Student: The target is the probable transcriptional regulatory protein PSHAb0060 from Pseudoalteromonas translucida.

Target sequence: MGRAFEVRKSSMAKTANAKTKVNSKYGKEIYVAAKNGEPDPDVNQTLRRLIEKAKKDQVPAHVIEKAIEKAAGGAGEDYSTARYEGYGPGNCMVIVDCLTDNPNRTIKDVRLPFTKTDSKIGTPGCVAHMFDHFAVLGFSGDDDEVVLEALMMADVDVTDVEVEDGKVSVFAPHTEYFKAKTALEEAFEGINFEVDEITFVPQVHIEITDEEVIANFDKFITMLEDCDDVQNIYHNAIIKN

Starting minibinder: HSKKYKIIVPPGEVESGEEAERIVLEMNKRGEVNIKEEDYVFVFKHGDSFILVVADDGELWMSTIENVTEEKLIRLLEK

This is the structural model for those sequences.
Amino acid sequence: MGRAFEVRKSSMAKTANAKTKVNSKYGKEIYVAAKNGEPDPDVNQTLRRLIEKAKKDQVPAHVIEKAIEKAAGGAGEDYSTARYEGYGPGNCMVIVDCLTDNPNRTIKDVRLPFTKTDSKIGTPGCVAHMFDHFAVLGFSGDDDEVVLEALMMADVDVTDVEVEDGKVSVFAPHTEYFKAKTALEEAFEGINFEVDEITFVPQVHIEITDEEVIANFDKFITMLEDCDDVQNIYHNAIIKN
Amino acid sequence: HSKKYKIIVPPGEVESGEEAERIVLEMNKRGEVNIKEEDYVFVFKHGDSFILVVADDGELWMSTIENVTEEKLIRLLEK
């Protein structure tokens, strides 16, 4: 059972992306959260979370401030959420989440990685049910019972607490994110979240060992990450080299 | 380059992407559309979201669109 390891690996890979791409993705997400809700992080928890996460990932304050100001001004782009589901190289299950102000562009851009790797876009719902929409909070520790007790005392609907190699990983339904995080912050002074994600975690994994398939998988992910409209890629592939 | 599609908004709601796909393929089989000769985007209502079925070069590509009104989505697709 390596799902906690795979979440940590995915989280670290996102912070290793080029700085310009990270800034652009956070700017778009902050803009959308501020425009679709209150542009004030004191009353908009989603916006506050995104700002805190962006600061931790070293996004400059002016990127954050511009995104909020643009949203508050009311004249900017109207983004919608587009989701593509299908099967990538090795028949792994894939979810591609986009923020788009031009669905025609997004359709064109997203299909190319699939066609270039002989992958398939499926029907909506074809793979989403094989993923769990979790809040995942990871930090240093070695005592899952103490962590679980703190969450239960705060009435958090926790799904699982895992411990491996001095790391604790908390899994809860995504709707429990703020309650879970607050409970942990109150119970453990100075807690540092090495993993702080609201993400889709696959229920099952598929191992990819064939070098040609691995090369296609890397191409597939790289091409998707190069699409400006793509915000998140979720999949169940484990690369074994 | 943005590609322009003929926009079709079938009446009613669909319960799944599989239903949306079936409707498009049946429309094509009956000759109501010709996905081999023309490119389309079909906009299906699905609860509070939309399912898009894009017919491009005879292939179907599907997605879920959220956080948009039908009017706004049609306007965006017309761009």

All structures and binding effects here are computed predictions, not measurements.

What do the binder replacements E18→G and M62→R do in the first trial?

Tutor: They are predicted to weaken binding greatly. Binder M62, on the fourth strand, lies against target T123 and P124, whereas arginine keeps only P124. G18, in the first helix, gives up a faint contact with T123, and neighboring contacts rearrange. Charge may suit the proline's surroundings poorly, or glycine may loosen the helix. The starting design remains the current lead.

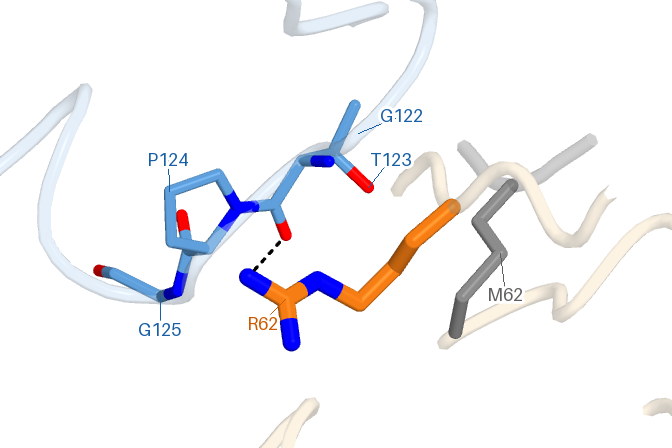
M62→R near target T123 and P124, with the old side chain gray, the new one orange and target residues blue. The close-ups each come from a single predicted structure, whose polar contacts are dashed; the text follows the consensus of the predictions, so the two can differ.

Student: What about S63→W with T64→W, on that same strand?

Tutor: Predicted affinity is much lower. Binder W63 reaches beyond target Y84 to A82, P103 and I107, while W64 keeps the backbone hydrogen bond with target R83 and adds side-chain contact. The extra contacts don't explain the loss, though two large rings may strain the strand pairing.

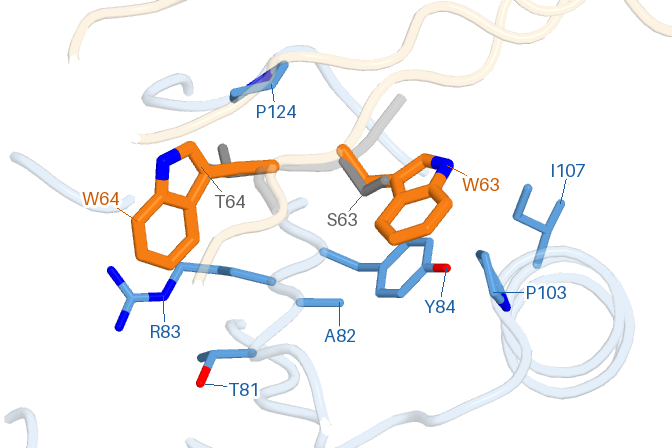
S63→W and T64→W beside target A82, R83, Y84, P103 and I107.

Student: And D56→Y with K79→L?

Tutor: That is expected to hurt. Binder D56, on the third strand, forms a salt bridge with target R111. Tyrosine still touches the arginine but cannot pair with its charge. Binder position 79 only grazes target D101 with either side chain.

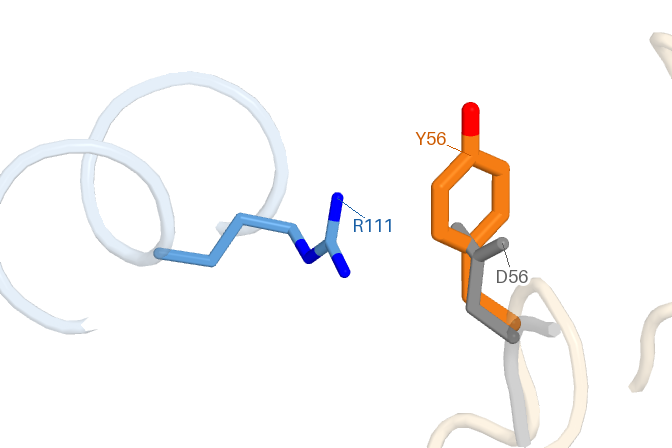
D56→Y beside target R111.

Student: How do E18→R and L76→R fare?

Tutor: Predicted affinity is about the same, so neither is kept. In the binder's second helix, R76 retains leucine's contacts with target D101 and P103 and adds a hydrogen bond to the backbone of target D78. Meanwhile binder N67 loses its hydrogen bond to target T81, perhaps offsetting that. Position 18 stays marginal.

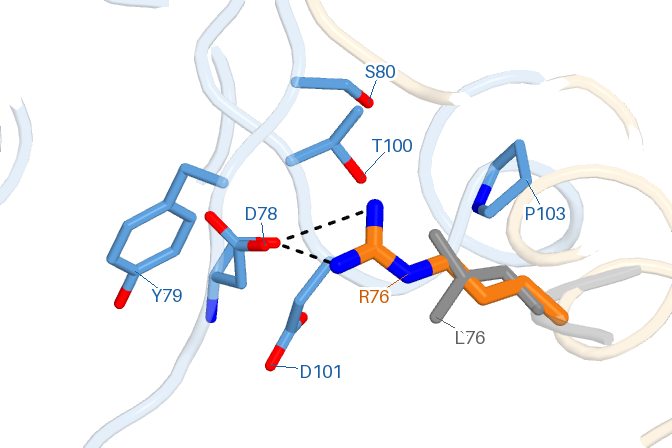
L76→R near target D78, D101 and P103.

Student: What happens with G17→L?

Tutor: It is computed to be highly unfavorable. Binder G17, in the first helix, just brushes target T123 and P124, and with leucine there the complex has no reliably predicted arrangement. There may be no room for a side chain, either against the target or within the binder.

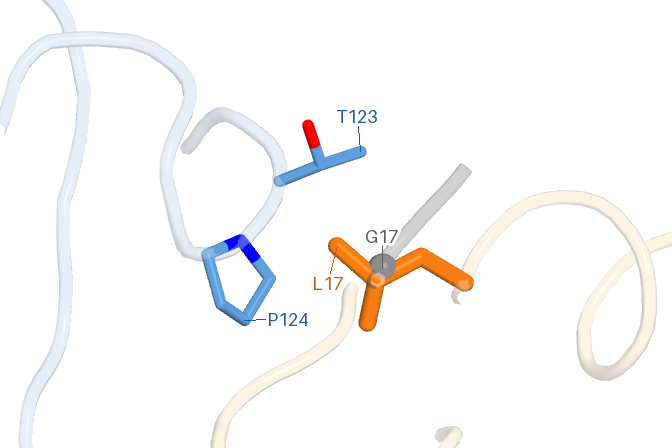
G17→L near target T123 and P124.

Student: And D56→Y by itself?

Tutor: It is predicted to weaken binding. The tyrosine touches target K108 as well as R111, but the salt bridge is gone. This replacement is thus enough for a loss without K79→L, which suggests that a negative charge serves this basic patch better than a ring does.

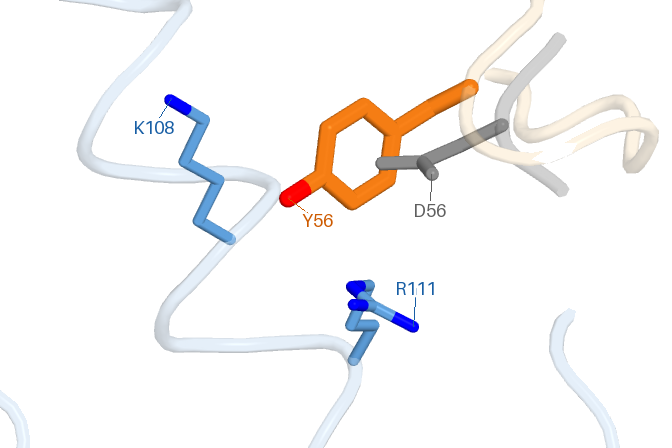
D56→Y beside target K108 and R111.

Student: What does L77→K do?

Tutor: Predicted affinity falls sharply. Binder L77, in the second helix, rests on target P103, and its backbone hydrogen-bonds to target N104. Lysine loses both and merely skims N104. Binder I65 and L76 pick up similar contacts, apparently without making up for the leucine's nonpolar fit.

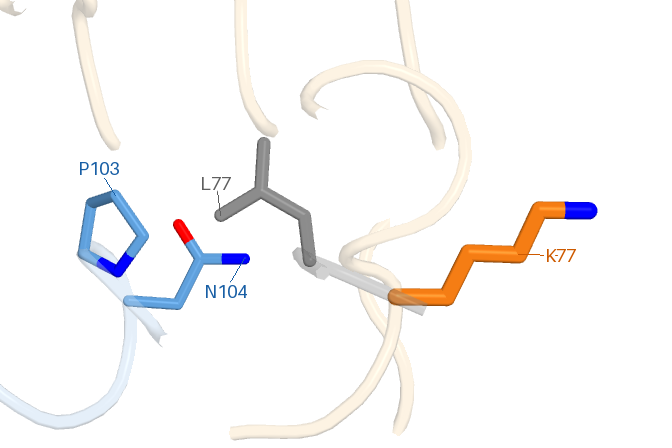
L77→K beside target P103 and N104.

Student: How about T64→I?

Tutor: It is expected to hurt a great deal. Binder I64 keeps the backbone hydrogen bond with target R83 and adds contact with R83 and P124, so the contacts offer no explanation. Both trials with a larger, more hydrophobic residue here fare badly, hinting that threonine's size or hydroxyl matters.

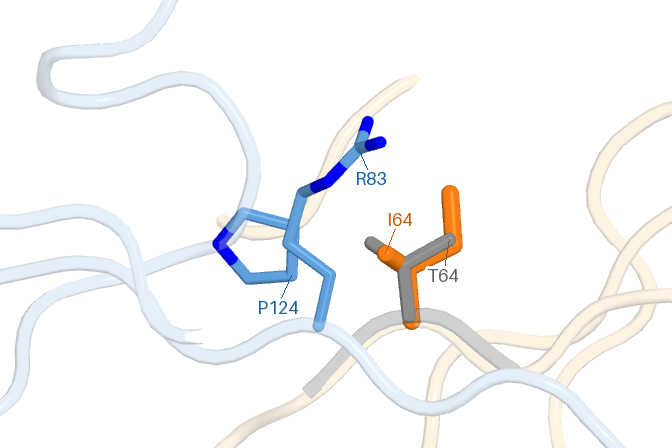
T64→I beside target R83 and P124.

Student: What comes of H1→M with M62→F?

Tutor: The pair is computed to be favorable, and both enter the current lead. Binder F62 keeps methionine's contacts with target T123 and P124 and extends to G122. A flat ring plausibly sits well against a loop offering glycine backbone and proline. Binder position 1 has no lasting target contact either way, so F62 is the likelier cause, though it isn't tested alone.

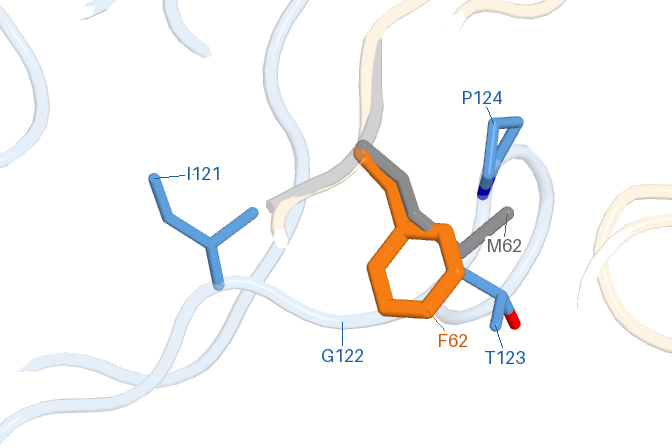
M62→F against target G122, T123 and P124.

Student: And S63→D on that design?

Tutor: Predicted affinity is essentially unchanged, so serine stays. Binder D63 still touches target Y84 and now hydrogen-bonds to it. The cost of taking a charged group out of water may cancel that gain.

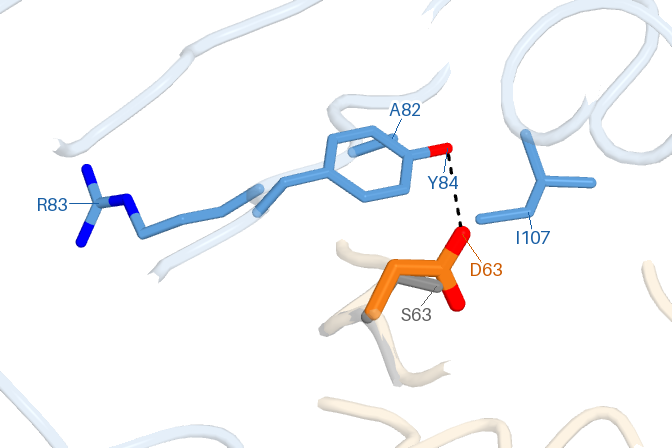
S63→D beside target Y84.

Student: What about S63→L?

Tutor: It is predicted to strengthen binding and joins the current lead. Binder L63 spans target Y84 and I107, where serine reaches only Y84. Binder Y5, T64 and I65 also gain contacts, while E21 loses target T123. Leucine probably fills a hydrophobic gap between the target's strand and helix. Tryptophan also reaches I107, but it is far bulkier and comes paired with T64→W.

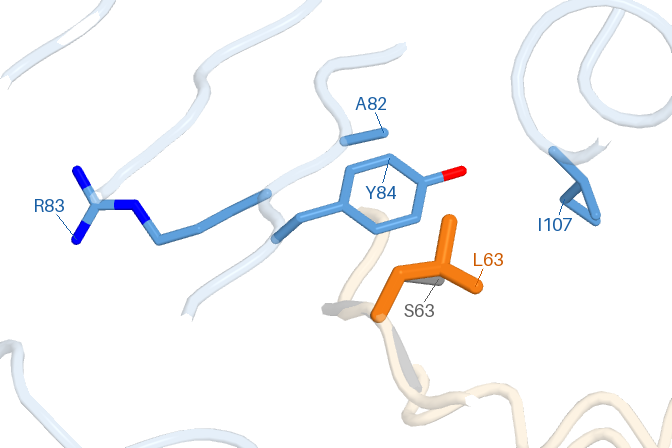
S63→L beside target Y84 and I107.

Student: How does L63→M do with E66→S?

Tutor: The computed effect is neutral, and neither is adopted. Binder M63 covers target Y84 and I107 as leucine does. Binder S66 preserves the hydrogen bond with target T81, which runs between backbones and needs no particular side chain. Binder L73 slips off target P103 at no evident cost.

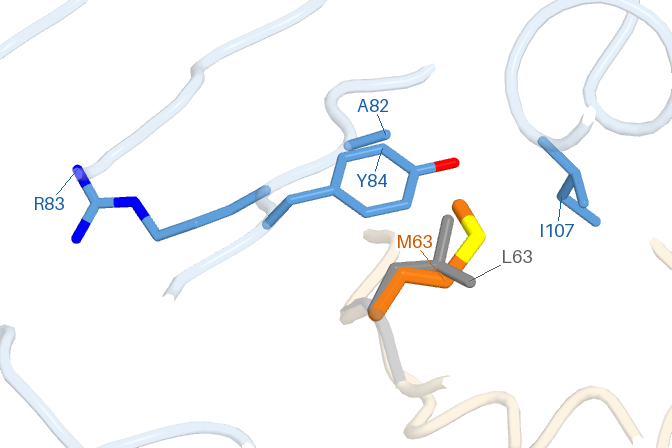
L63→M beside target Y84 and I107.

Student: And E66→S with L76→Q?

Tutor: Predicted binding again holds level, leaving the current lead as it is. Binder S66 keeps the backbone pairing. Like arginine earlier, binder Q76 stays on target P103 and hydrogen-bonds to the backbone of D78, although binder T64, I65 and L73 lose contacts. Position 76 seems to accept long polar side chains.

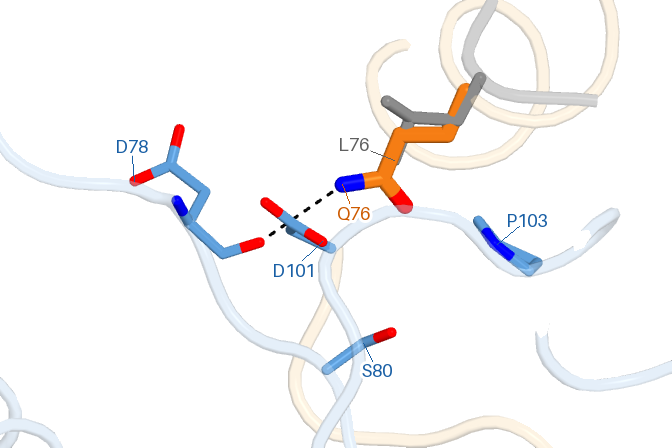
L76→Q near target D78 and P103.

Student: What do V41→Y and E59→D do?

Tutor: Predicted affinity barely moves, so neither is carried forward. On the binder's second strand, V41 hardly reaches target I107, while tyrosine contacts both I107 and N104 and hydrogen-bonds to the latter. But shortening binder E59 to aspartate removes its salt bridge with target R111, and some other contacts lapse. Gains and losses may cancel.

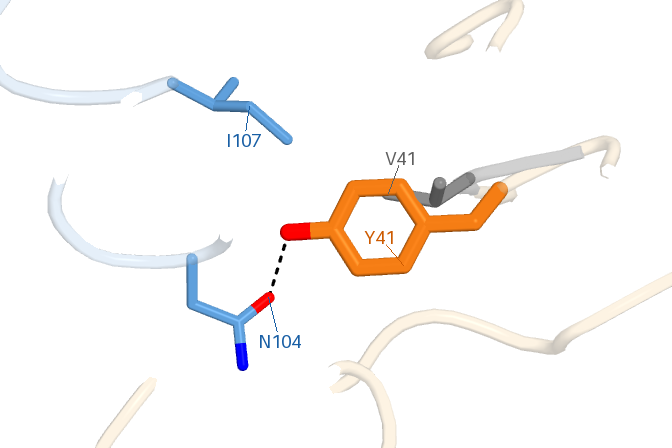
V41→Y beside target N104 and I107.

Student: What about K72→Q?

Tutor: That is computed to be unfavorable. Binder K72, in the second helix, forms a salt bridge with target D78, and neutral glutamine makes no stable contact. Binder L73 also leaves target P103, but that happens in neutral trials too, so the missing charge pair is the more likely reason.

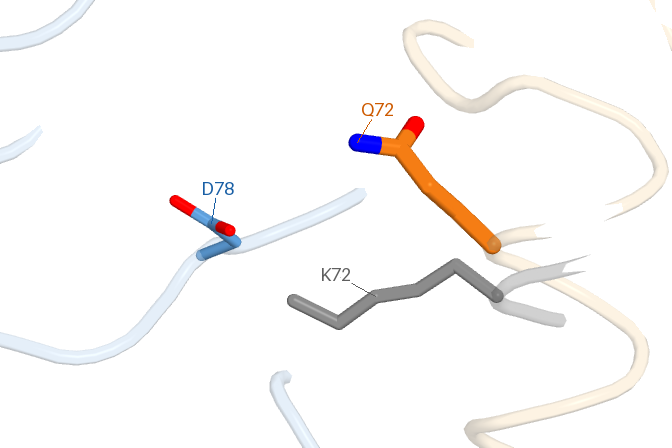
K72→Q near target D78.

Student: How does Y5→K fare with E66→S?

Tutor: Predicted affinity is higher, and both become part of the current lead. Binder Y5, in a loop, lies against target I107 and K108, whereas lysine only grazes N104. Binder S66 keeps its backbone bond with target T81. Binder E21 regains target T123, but T64, I65 and L73 lose contacts, so the contacts don't account for the gain. The earlier neutral pairs containing E66→S point toward K5 without isolating it.

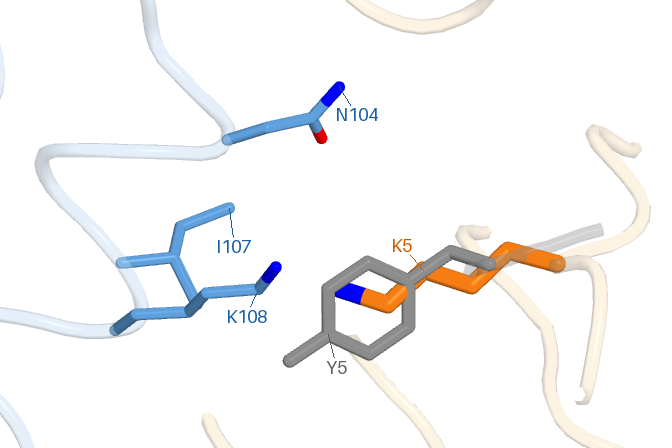
Y5→K near target N104, I107 and K108.

Student: And F62→L with L76→P?

Tutor: They are predicted to weaken binding severely. The binder shifts position: L62 no longer holds target G122, T123 and P124, and P76 leaves target P103. Binder E21, D56 and W61 also lose contacts. Proline may disrupt the second helix, or leucine may cover the target loop less well than the ring. Neither replacement is kept.

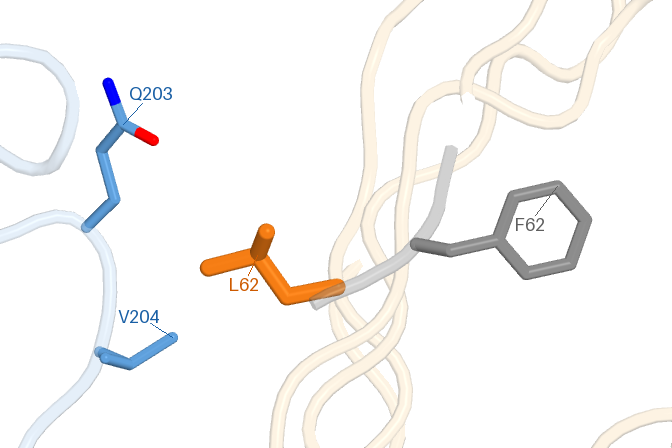
F62→L, with the old binder laid onto the new pose and target Q203 and V204 drawn.

Student: Which design comes out best overall?

Tutor: The one carrying H1→M, Y5→K, M62→F, S63→L and E66→S. Its predicted affinity is much higher than the starting design's, and its interface is modelled with confidence.

Final sequence: MSKKKKIIVPPGEVESGEEAERIVLEMNKRGEVNIKEEDYVFVFKHGDSFILVVADDGELWFLTISNVTEEKLIRLLEK

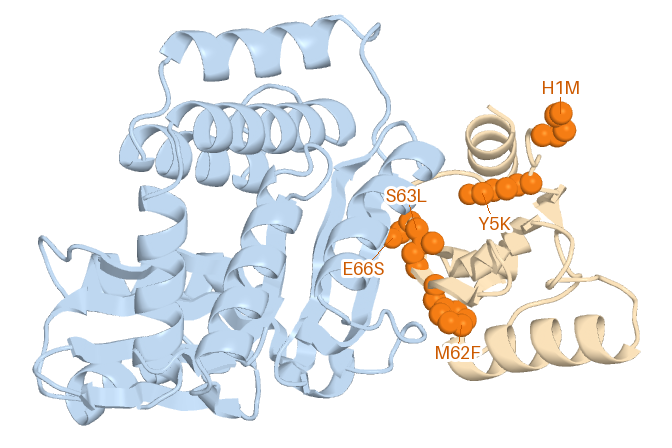
The whole final complex, with the target pale blue, the binder pale orange and side chains that differ from the start as orange spheres.

Student: What does this target want from a binder?

Tutor: The predictions favor a strand that pairs with the target's own, through backbone bonds from binder positions 64 and 66 to target R83 and T81. Nonpolar side chains surround that pairing: binder W61 against target R111, T115 and I121, F62 over the G122 to P124 loop, leucine or methionine at 63 across Y84 and I107, and L77 on P103. They also favor opposite charges, with binder D56 facing target R111 and binder K72 facing target D78.

Binder positions 66 and 76 appear more forgiving, and position 5 needs no aromatic ring. The predictions argue against removing the charge at 56 or 72, putting lysine at 77, or placing larger hydrophobic residues at 17 or 64. Arginine or leucine at 62, tryptophan at 63 and proline at 76 are also suspect, though each appears only in a pair. Added contact alone is a poor guide to predicted affinity on this target.